The target is a glutaredoxin family protein from Actinomycetes.

Target sequence: METERNMTGTSVWTERARVVMLGKPGCHLCEEAWSVITRVTDELGVDRAERSLDEVSEAEREEYWDKIPVTFVDGRRHDFWRVSEERLRSALSS

Starting minibinder sequence: SRMYRAIANGYIDLIARLLEEGDRKGARKAVRGLQSFLEFIESRGFNDEELEDKAKAQAEKVFQ

Structure prediction before any mutation:
Amino acid sequence: METERNMTGTSVWTERARVVMLGKPGCHLCEEAWSVITRVTDELGVDRAERSLDEVSEAEREEYWDKIPVTFVDGRRHDFWRVSEERLRSALSS
Amino acid sequence: SRMYRAIANGYIDLIARLLEEGDRKGARKAVRGLQSFLEFIESRGFNDEELEDKAKAQAEKVFQ
């Protein structure tokens, strides 16, 4: 199935907010990553959004299933599994 | 714990061997196993930043 791409070459939903996390329900790594994302985005006054592996196309699931949680910043893959508060803050400040 | 680190390092070593053998499909399956194991030890309250960085570095070679 074809996936609609943004100007950075990733899926359109990766630009729903400045920071988007792709995860799934019941994922402990996702909960930890989301906590970091929430803290940093609240600190900097930028928006965030969450997307579930259950909500994406089959092609997107095949691309990301072994990388969740995946964090995107400004439509570009930033990090996977765990997220560093310092690195995320730096990415959002540039 | 010591057992968690040994198991995670076992996955890391397996991934490295599979990549060296050119078995990228097998390597990706091993990354999924490592991811699942990291999810499990996180649920148990285990936190070892150095181990996690090592795991991510190895997995990134598979993703490339």

Every binding outcome here is computed from predicted structures, and neither structures nor outcomes are measured.

Trial 1. The starting design is the first reference. Its Gln35 lies against target Asp66 and Trp81 and hydrogen-bonds to the Ile68 backbone. Does changing glutamine 35 to isoleucine hurt binding?

Prediction: Yes, it hurts binding, and Gln35 stays. The variant cannot be placed reliably on the target, so contacts offer no explanation.

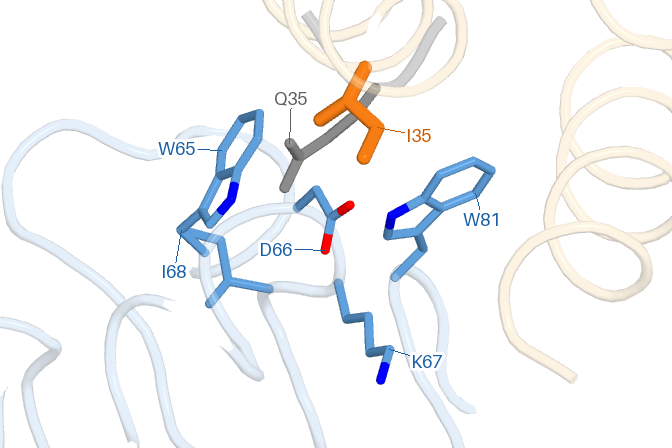
Glutamine 35 (gray) to isoleucine (orange), with target Trp65, Asp66, Ile68 and Trp81 in blue. In every panel, a dashed line is a polar contact in that particular model; the description keeps to bonds found in a majority of the models.

Trial 2. Binder Glu42 touches target His28 and Leu29 and forms a salt bridge with Arg82, but sits near the negative Glu32. Should changing glutamate 42 to leucine be avoided?

Prediction: No, it boosts binding, and this variant becomes the reference. Leu42 rests against target His28, Leu29 and Glu32, and binder Glu39 gains a hydrogen bond to His28. Nonpolar packing and relief from repulsion probably outweigh the lost salt bridge.

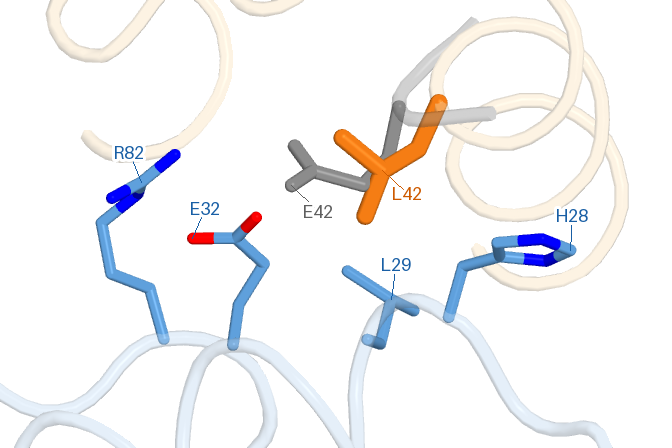
Glutamate 42 to leucine, with target His28, Leu29, Glu32 and Arg82.

Trial 3. In the binder's third helix, Phe63 meets target Asp66, Lys67 and Phe80. Does changing phenylalanine 63 to methionine damage the interface?

Prediction: Yes, binding likely suffers, so Phe63 stays. Methionine reaches target Lys67 and Phe80 but loses Asp66. A flexible chain may cover this patch less well than a broad ring.

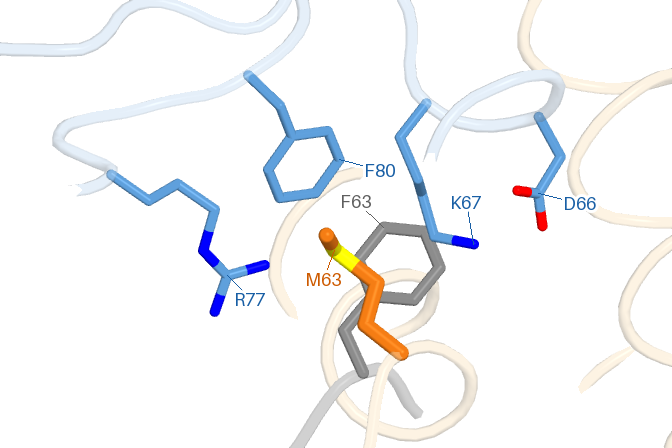
Phenylalanine 63 to methionine, with target Asp66, Lys67 and Phe80.

Trial 4. Binder Arg28 pairs with target Asp66 near the positive Lys67, while binder Ala59 nestles against target Phe80 and Trp81. Does changing arginine 28 to valine and alanine 59 to isoleucine give a stronger or weaker binder than the reference?

Prediction: Much weaker, and neither change is kept. No dependable binding arrangement emerges, and this trial cannot separate the two effects.

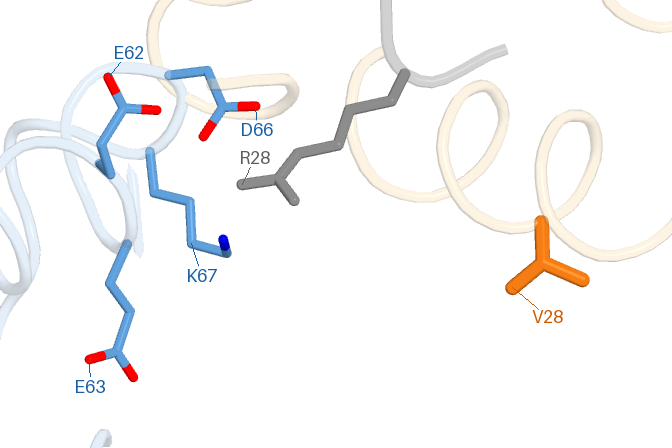
Arginine 28 to valine, overlaid on the earlier design's pose, with target Asp66 and Lys67.

Trial 5. Binder Ala59 offers just a methyl group to target Phe80 and Trp81. Is binding up, down or flat after changing alanine 59 to glutamine?

Prediction: Sharply down, so Ala59 stays. The variant's placement is uncertain, but the two target rings plausibly leave room for only a small side chain.

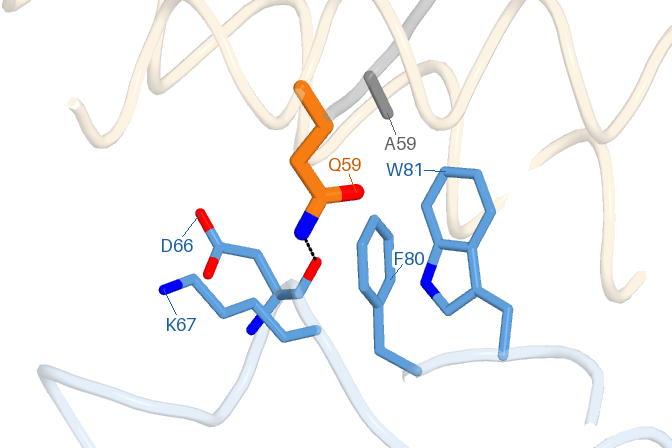
Alanine 59 to glutamine, with target Phe80 and Trp81.

Trial 6. Binder Arg28 has its salt bridge to target Asp66, close to Lys67. What does changing arginine 28 to alanine do to the interaction?

Prediction: Nothing notable; the interaction holds, and the reference stands. Ala28 makes no lasting contact, so losing both attraction and repulsion may cancel out. This casts suspicion on isoleucine 59 in trial 4, without proving it responsible.

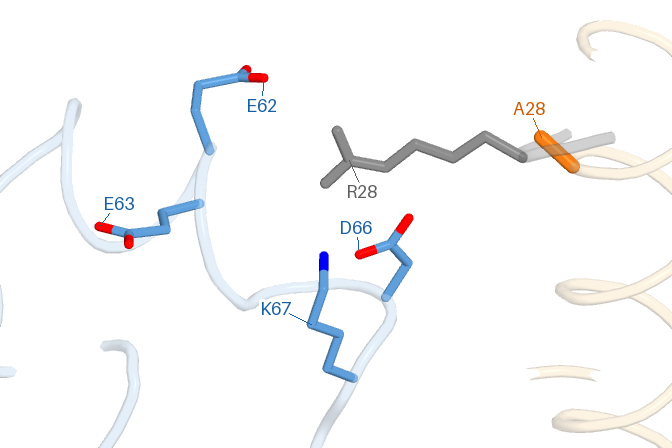
Arginine 28 to alanine, with target Glu62, Glu63, Asp66 and Lys67.

Trial 7. In the binder's second helix, Arg32 leans on target Trp65. Does changing arginine 32 to asparagine hurt binding?

Prediction: Yes, it hurts badly, and Arg32 stays. The modelled complex is too uncertain to read, though asparagine may be too short to lie along the tryptophan ring.

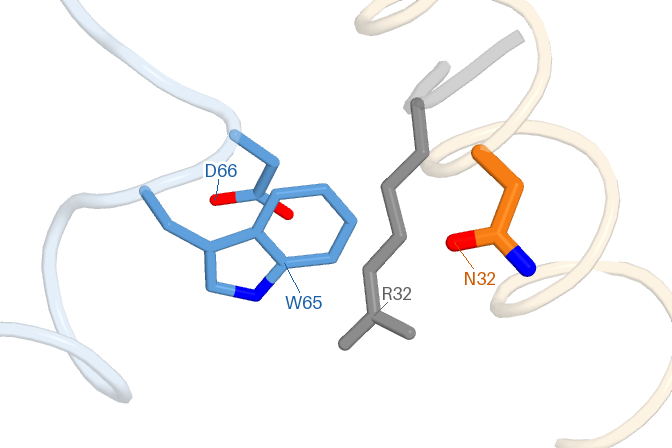
Arginine 32 to asparagine, overlaid on the earlier design's pose, with target Trp65 and Asp66.

Trial 8. Binder Glu49, in the third helix, touches target Arg82. Should changing glutamate 49 to tyrosine be avoided?

Prediction: Not necessarily; it is neutral, and the reference stands. Tyr49 finds no consistent partner, suggesting that the original contact contributes little.

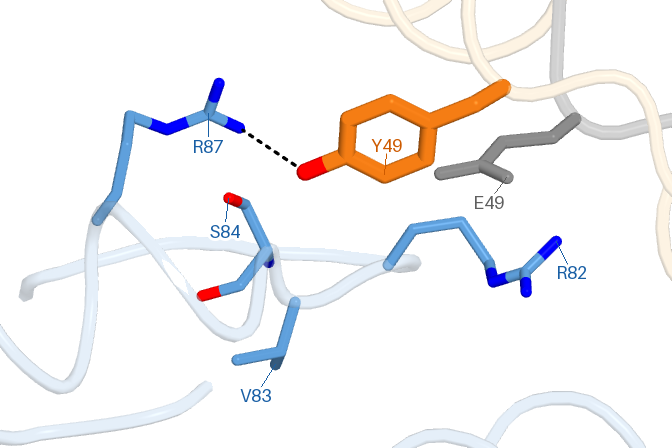
Glutamate 49 to tyrosine, with target Arg82, Val83, Ser84 and Arg87.

Trial 9. Binder Gln35 still contacts target Asp66 and Trp81 and hydrogen-bonds to the Ile68 backbone. Does changing glutamine 35 to leucine damage the interface?

Prediction: No, it likely benefits binding greatly, and this variant becomes the reference. Leu35 keeps the packing without the hydrogen bond. Among other shifts, binder Asn47 gains a hydrogen bond to target Glu32, and binder Lys56 loses one to the target's Arg82 backbone. A nonpolar chain probably suits Trp81, but given trial 1, shape seems to matter too: isoleucine branches nearer the backbone and may fit poorly.

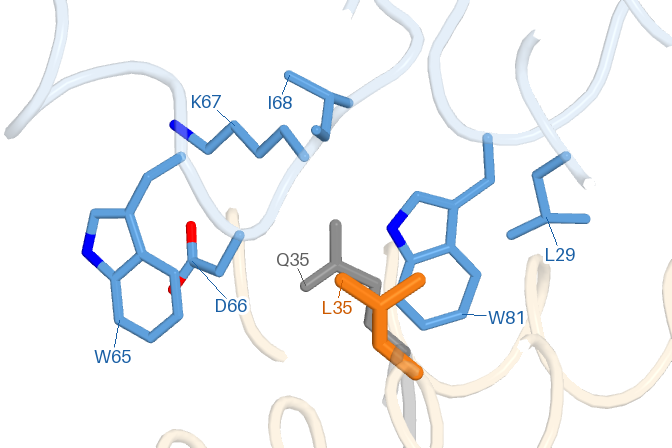
Glutamine 35 to leucine, with target Asp66, Ile68 and Trp81.

Trial 10. Binder Glu39 touches target Cys27, His28 and Leu29, hydrogen-bonding to the latter two backbones and the His28 side chain. Binder Leu42 contacts target His28, Leu29 and Glu32. Does changing glutamate 39 to methionine and leucine 42 to asparagine give a stronger or weaker binder?

Prediction: Far weaker, and neither change is kept. The binder has no reliable placement. Methionine cannot reproduce those hydrogen bonds and asparagine offers less nonpolar surface, so either could be responsible.

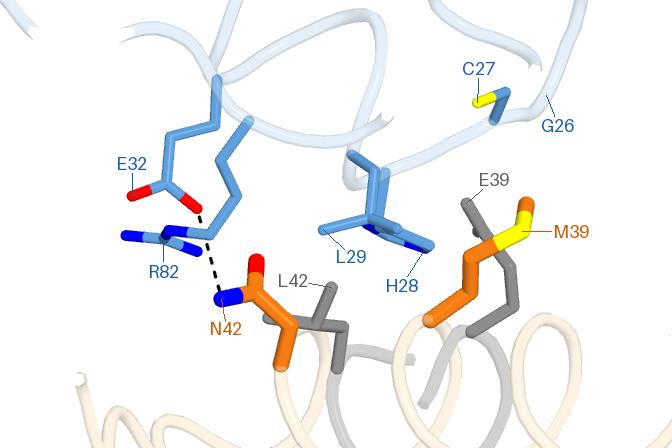
Glutamate 39 to methionine and leucine 42 to asparagine, with target Cys27, His28, Leu29 and Glu32.

Trial 11. Binder Glu39 hydrogen-bonds to target His28 and Leu29, while binder Phe63 covers target Asp66, Lys67 and Phe80. Is binding up, down or flat after changing glutamate 39 to glutamine and phenylalanine 63 to tyrosine?

Prediction: Steeply down, so the reference stands. The binder shifts: Gln39 now bonds to the backbones of target Trp65 and Ile68, Tyr63 retains only target Lys67, and binder Val31 leaves target Trp81. Either change might drive this rearrangement.

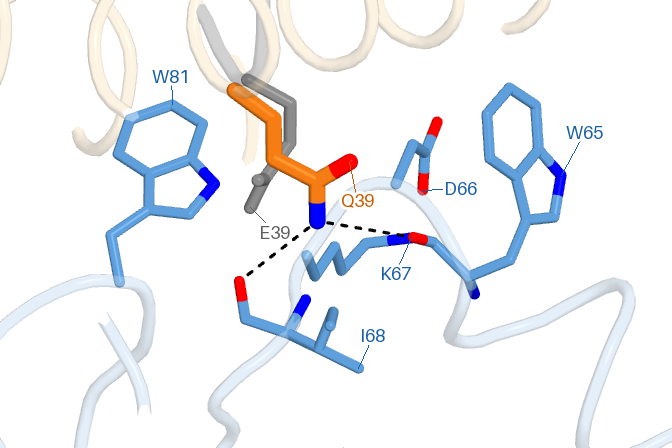
Glutamate 39 to glutamine, with the old binder overlaid on the new pose, beside target Trp65, Asp66, Ile68 and Trp81.

Trial 12. Binder Leu35 touches target Asp66 and Trp81, while binder Glu52 forms a salt bridge with target Arg82 near the negative Glu32. What does changing leucine 35 to arginine and glutamate 52 to phenylalanine do to the interaction?

Prediction: It tightens the interaction, and both changes enter the reference. Arg35 contacts target Leu29, Asp66, Ile68 and Trp81 and restores the Ile68 backbone hydrogen bond. Phe52 lies against target Leu29 and Arg82. Arginine's reach and the replacement of a repelled charge with a ring may both help, but neither is tested alone.

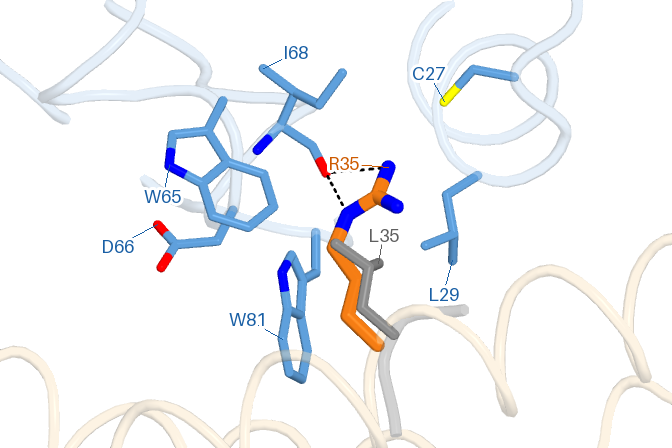
Leucine 35 to arginine, with target Leu29, Asp66, Ile68 and Trp81.

Trial 13. Binder Glu39 touches target Cys27 and retains its hydrogen bonds to His28 and Leu29. Does changing glutamate 39 to glycine hurt binding?

Prediction: Yes, severely, and Glu39 stays. Glycine only grazes target His28 and Leu29. The missing hydrogen bonds probably explain the loss, and glycine may also destabilize the binder's helix.

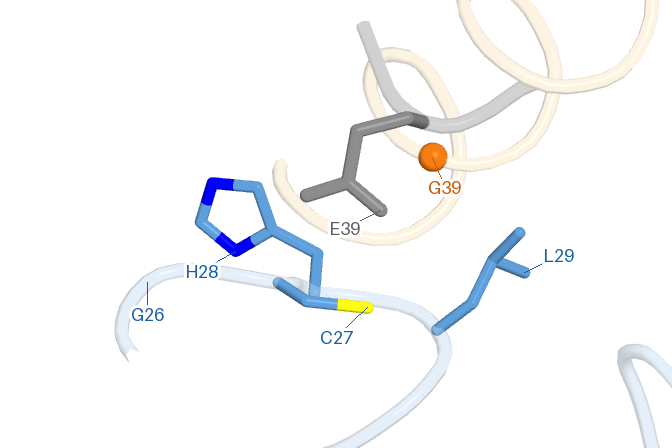
Glutamate 39 to glycine, with target Cys27, His28 and Leu29.

Trial 14. Asn47, in a binder loop, hydrogen-bonds to target Glu32 and Arg82. Should changing asparagine 47 to aspartate be avoided?

Prediction: Not necessarily; it is neutral, and Asn47 stays. Aspartate forms a salt bridge with target Arg82, but repulsion from Glu32 may offset it.

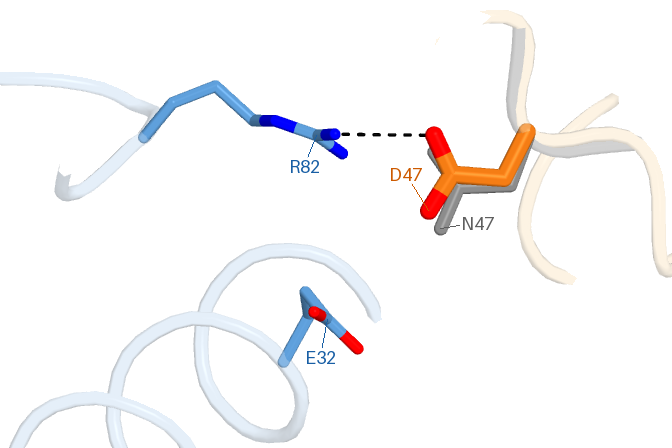
Asparagine 47 to aspartate, with target Glu32 and Arg82.

Trial 15. Binder Arg32 now touches target Trp65 and Asp66, forming a salt bridge with the latter. Does changing arginine 32 to glutamine damage the interface?

Prediction: No, binding likely holds, and the reference stands. Gln32 keeps both contacts and hydrogen-bonds to target Asp66. Set beside asparagine in trial 7, albeit on an earlier reference, this suggests that length matters more than charge.

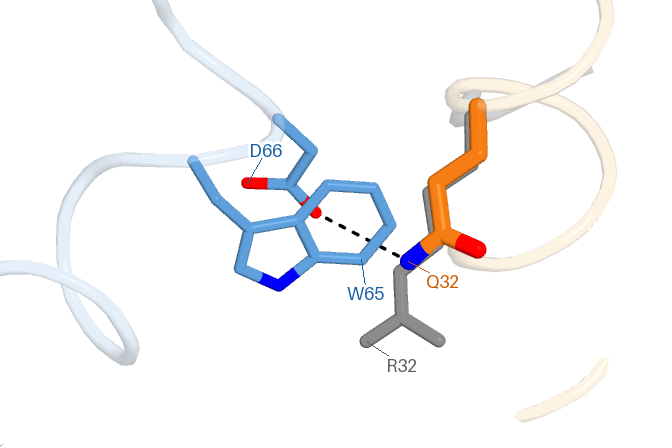
Arginine 32 to glutamine, with target Trp65 and Asp66.

Trial 16. Binder Val31 rests on target Trp81, and binder Glu49 now only brushes target Arg82. Does changing valine 31 to threonine and glutamate 49 to aspartate give a stronger or weaker binder?

Prediction: Neither; it is about on par with the reference, which stands. Thr31, shaped like valine, keeps its contact. Binder Asp49 and Asp53 gain salt bridges to target Arg82, while binder Asn47 loses its bond there and binder Glu60 nears target Asp79. These effects may balance.

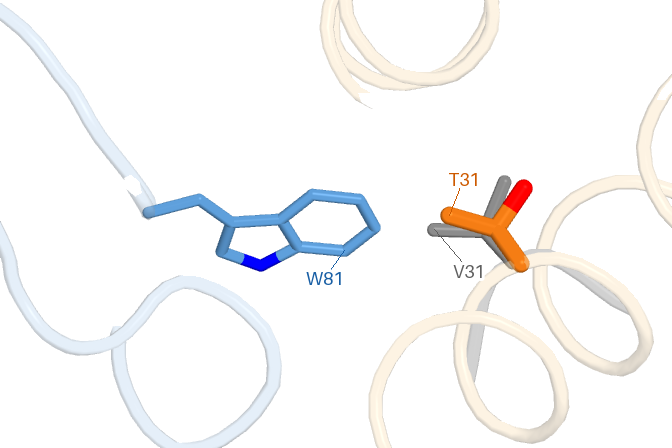
Valine 31 to threonine, with target Trp81.

Trial 17. Binder Arg35 spans target Leu29, Asp66, Ile68 and Trp81. Is binding up, down or flat after changing arginine 35 to alanine?

Prediction: Far down, so Arg35 stays. Alanine touches only target Trp81 and loses the Ile68 backbone hydrogen bond, probably leaving this central site underfilled.

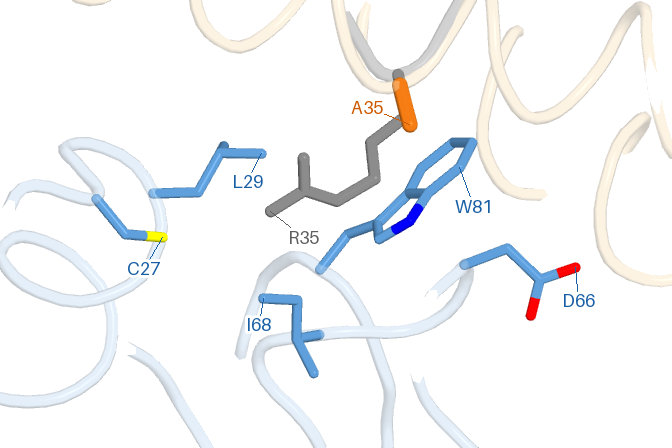
Arginine 35 to alanine, with target Leu29, Asp66, Ile68 and Trp81.

Trial 18. Binder Glu39 bonds to the target's His28 side chain and the His28 and Leu29 backbones. What does changing glutamate 39 to asparagine do to the interaction?

Prediction: Nothing notable; the interaction holds, and Glu39 stays. Asparagine preserves both backbone hydrogen bonds, suggesting that these matter more than the negative charge.

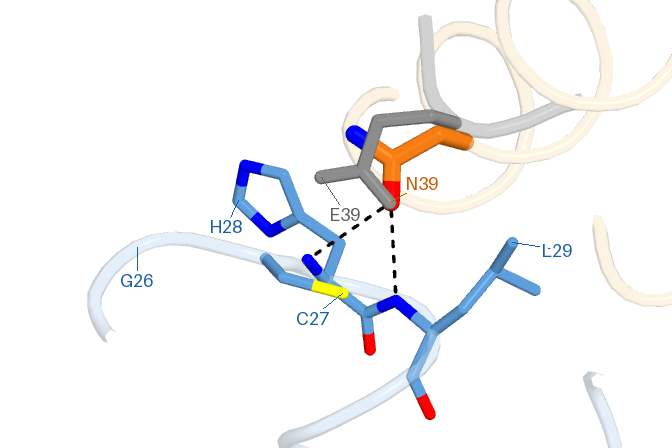
Glutamate 39 to asparagine, with target Cys27, His28 and Leu29.

The best design overall comes from trial 12 and is predicted to bind far better than the start. Its net changes are glutamine 35 to arginine, glutamate 42 to leucine and glutamate 52 to phenylalanine.

Final sequence: SRMYRAIANGYIDLIARLLEEGDRKGARKAVRGLRSFLEFILSRGFNDEELFDKAKAQAEKVFQ

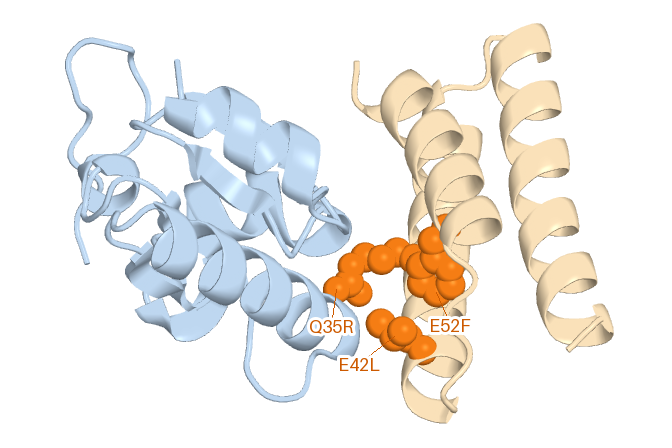
The final complex, with the target pale blue, the binder pale orange and side chains that differ from the start as orange spheres.

The predictions favor a binder whose second and third helices surround target Phe80 and Trp81 while holding His28 and Leu29. Binder position 35 needs a substantial side chain: leucine, or arginine as tested alongside Phe52. Position 39 needs a hydrogen-bond acceptor for the target backbone, with glutamate and asparagine both serving. Leucine is favored over glutamate at 42, beside target Glu32. Arginine or glutamine suits 32, a small alanine suits 59, and phenylalanine suits 63.

The predictions argue against isoleucine or alanine at binder position 35, glycine at 39, asparagine at 32, added bulk at 59 and methionine at 63. Positions 28, 47 and 49 appear more forgiving, and salt bridges there bring no evident gain in computed binding.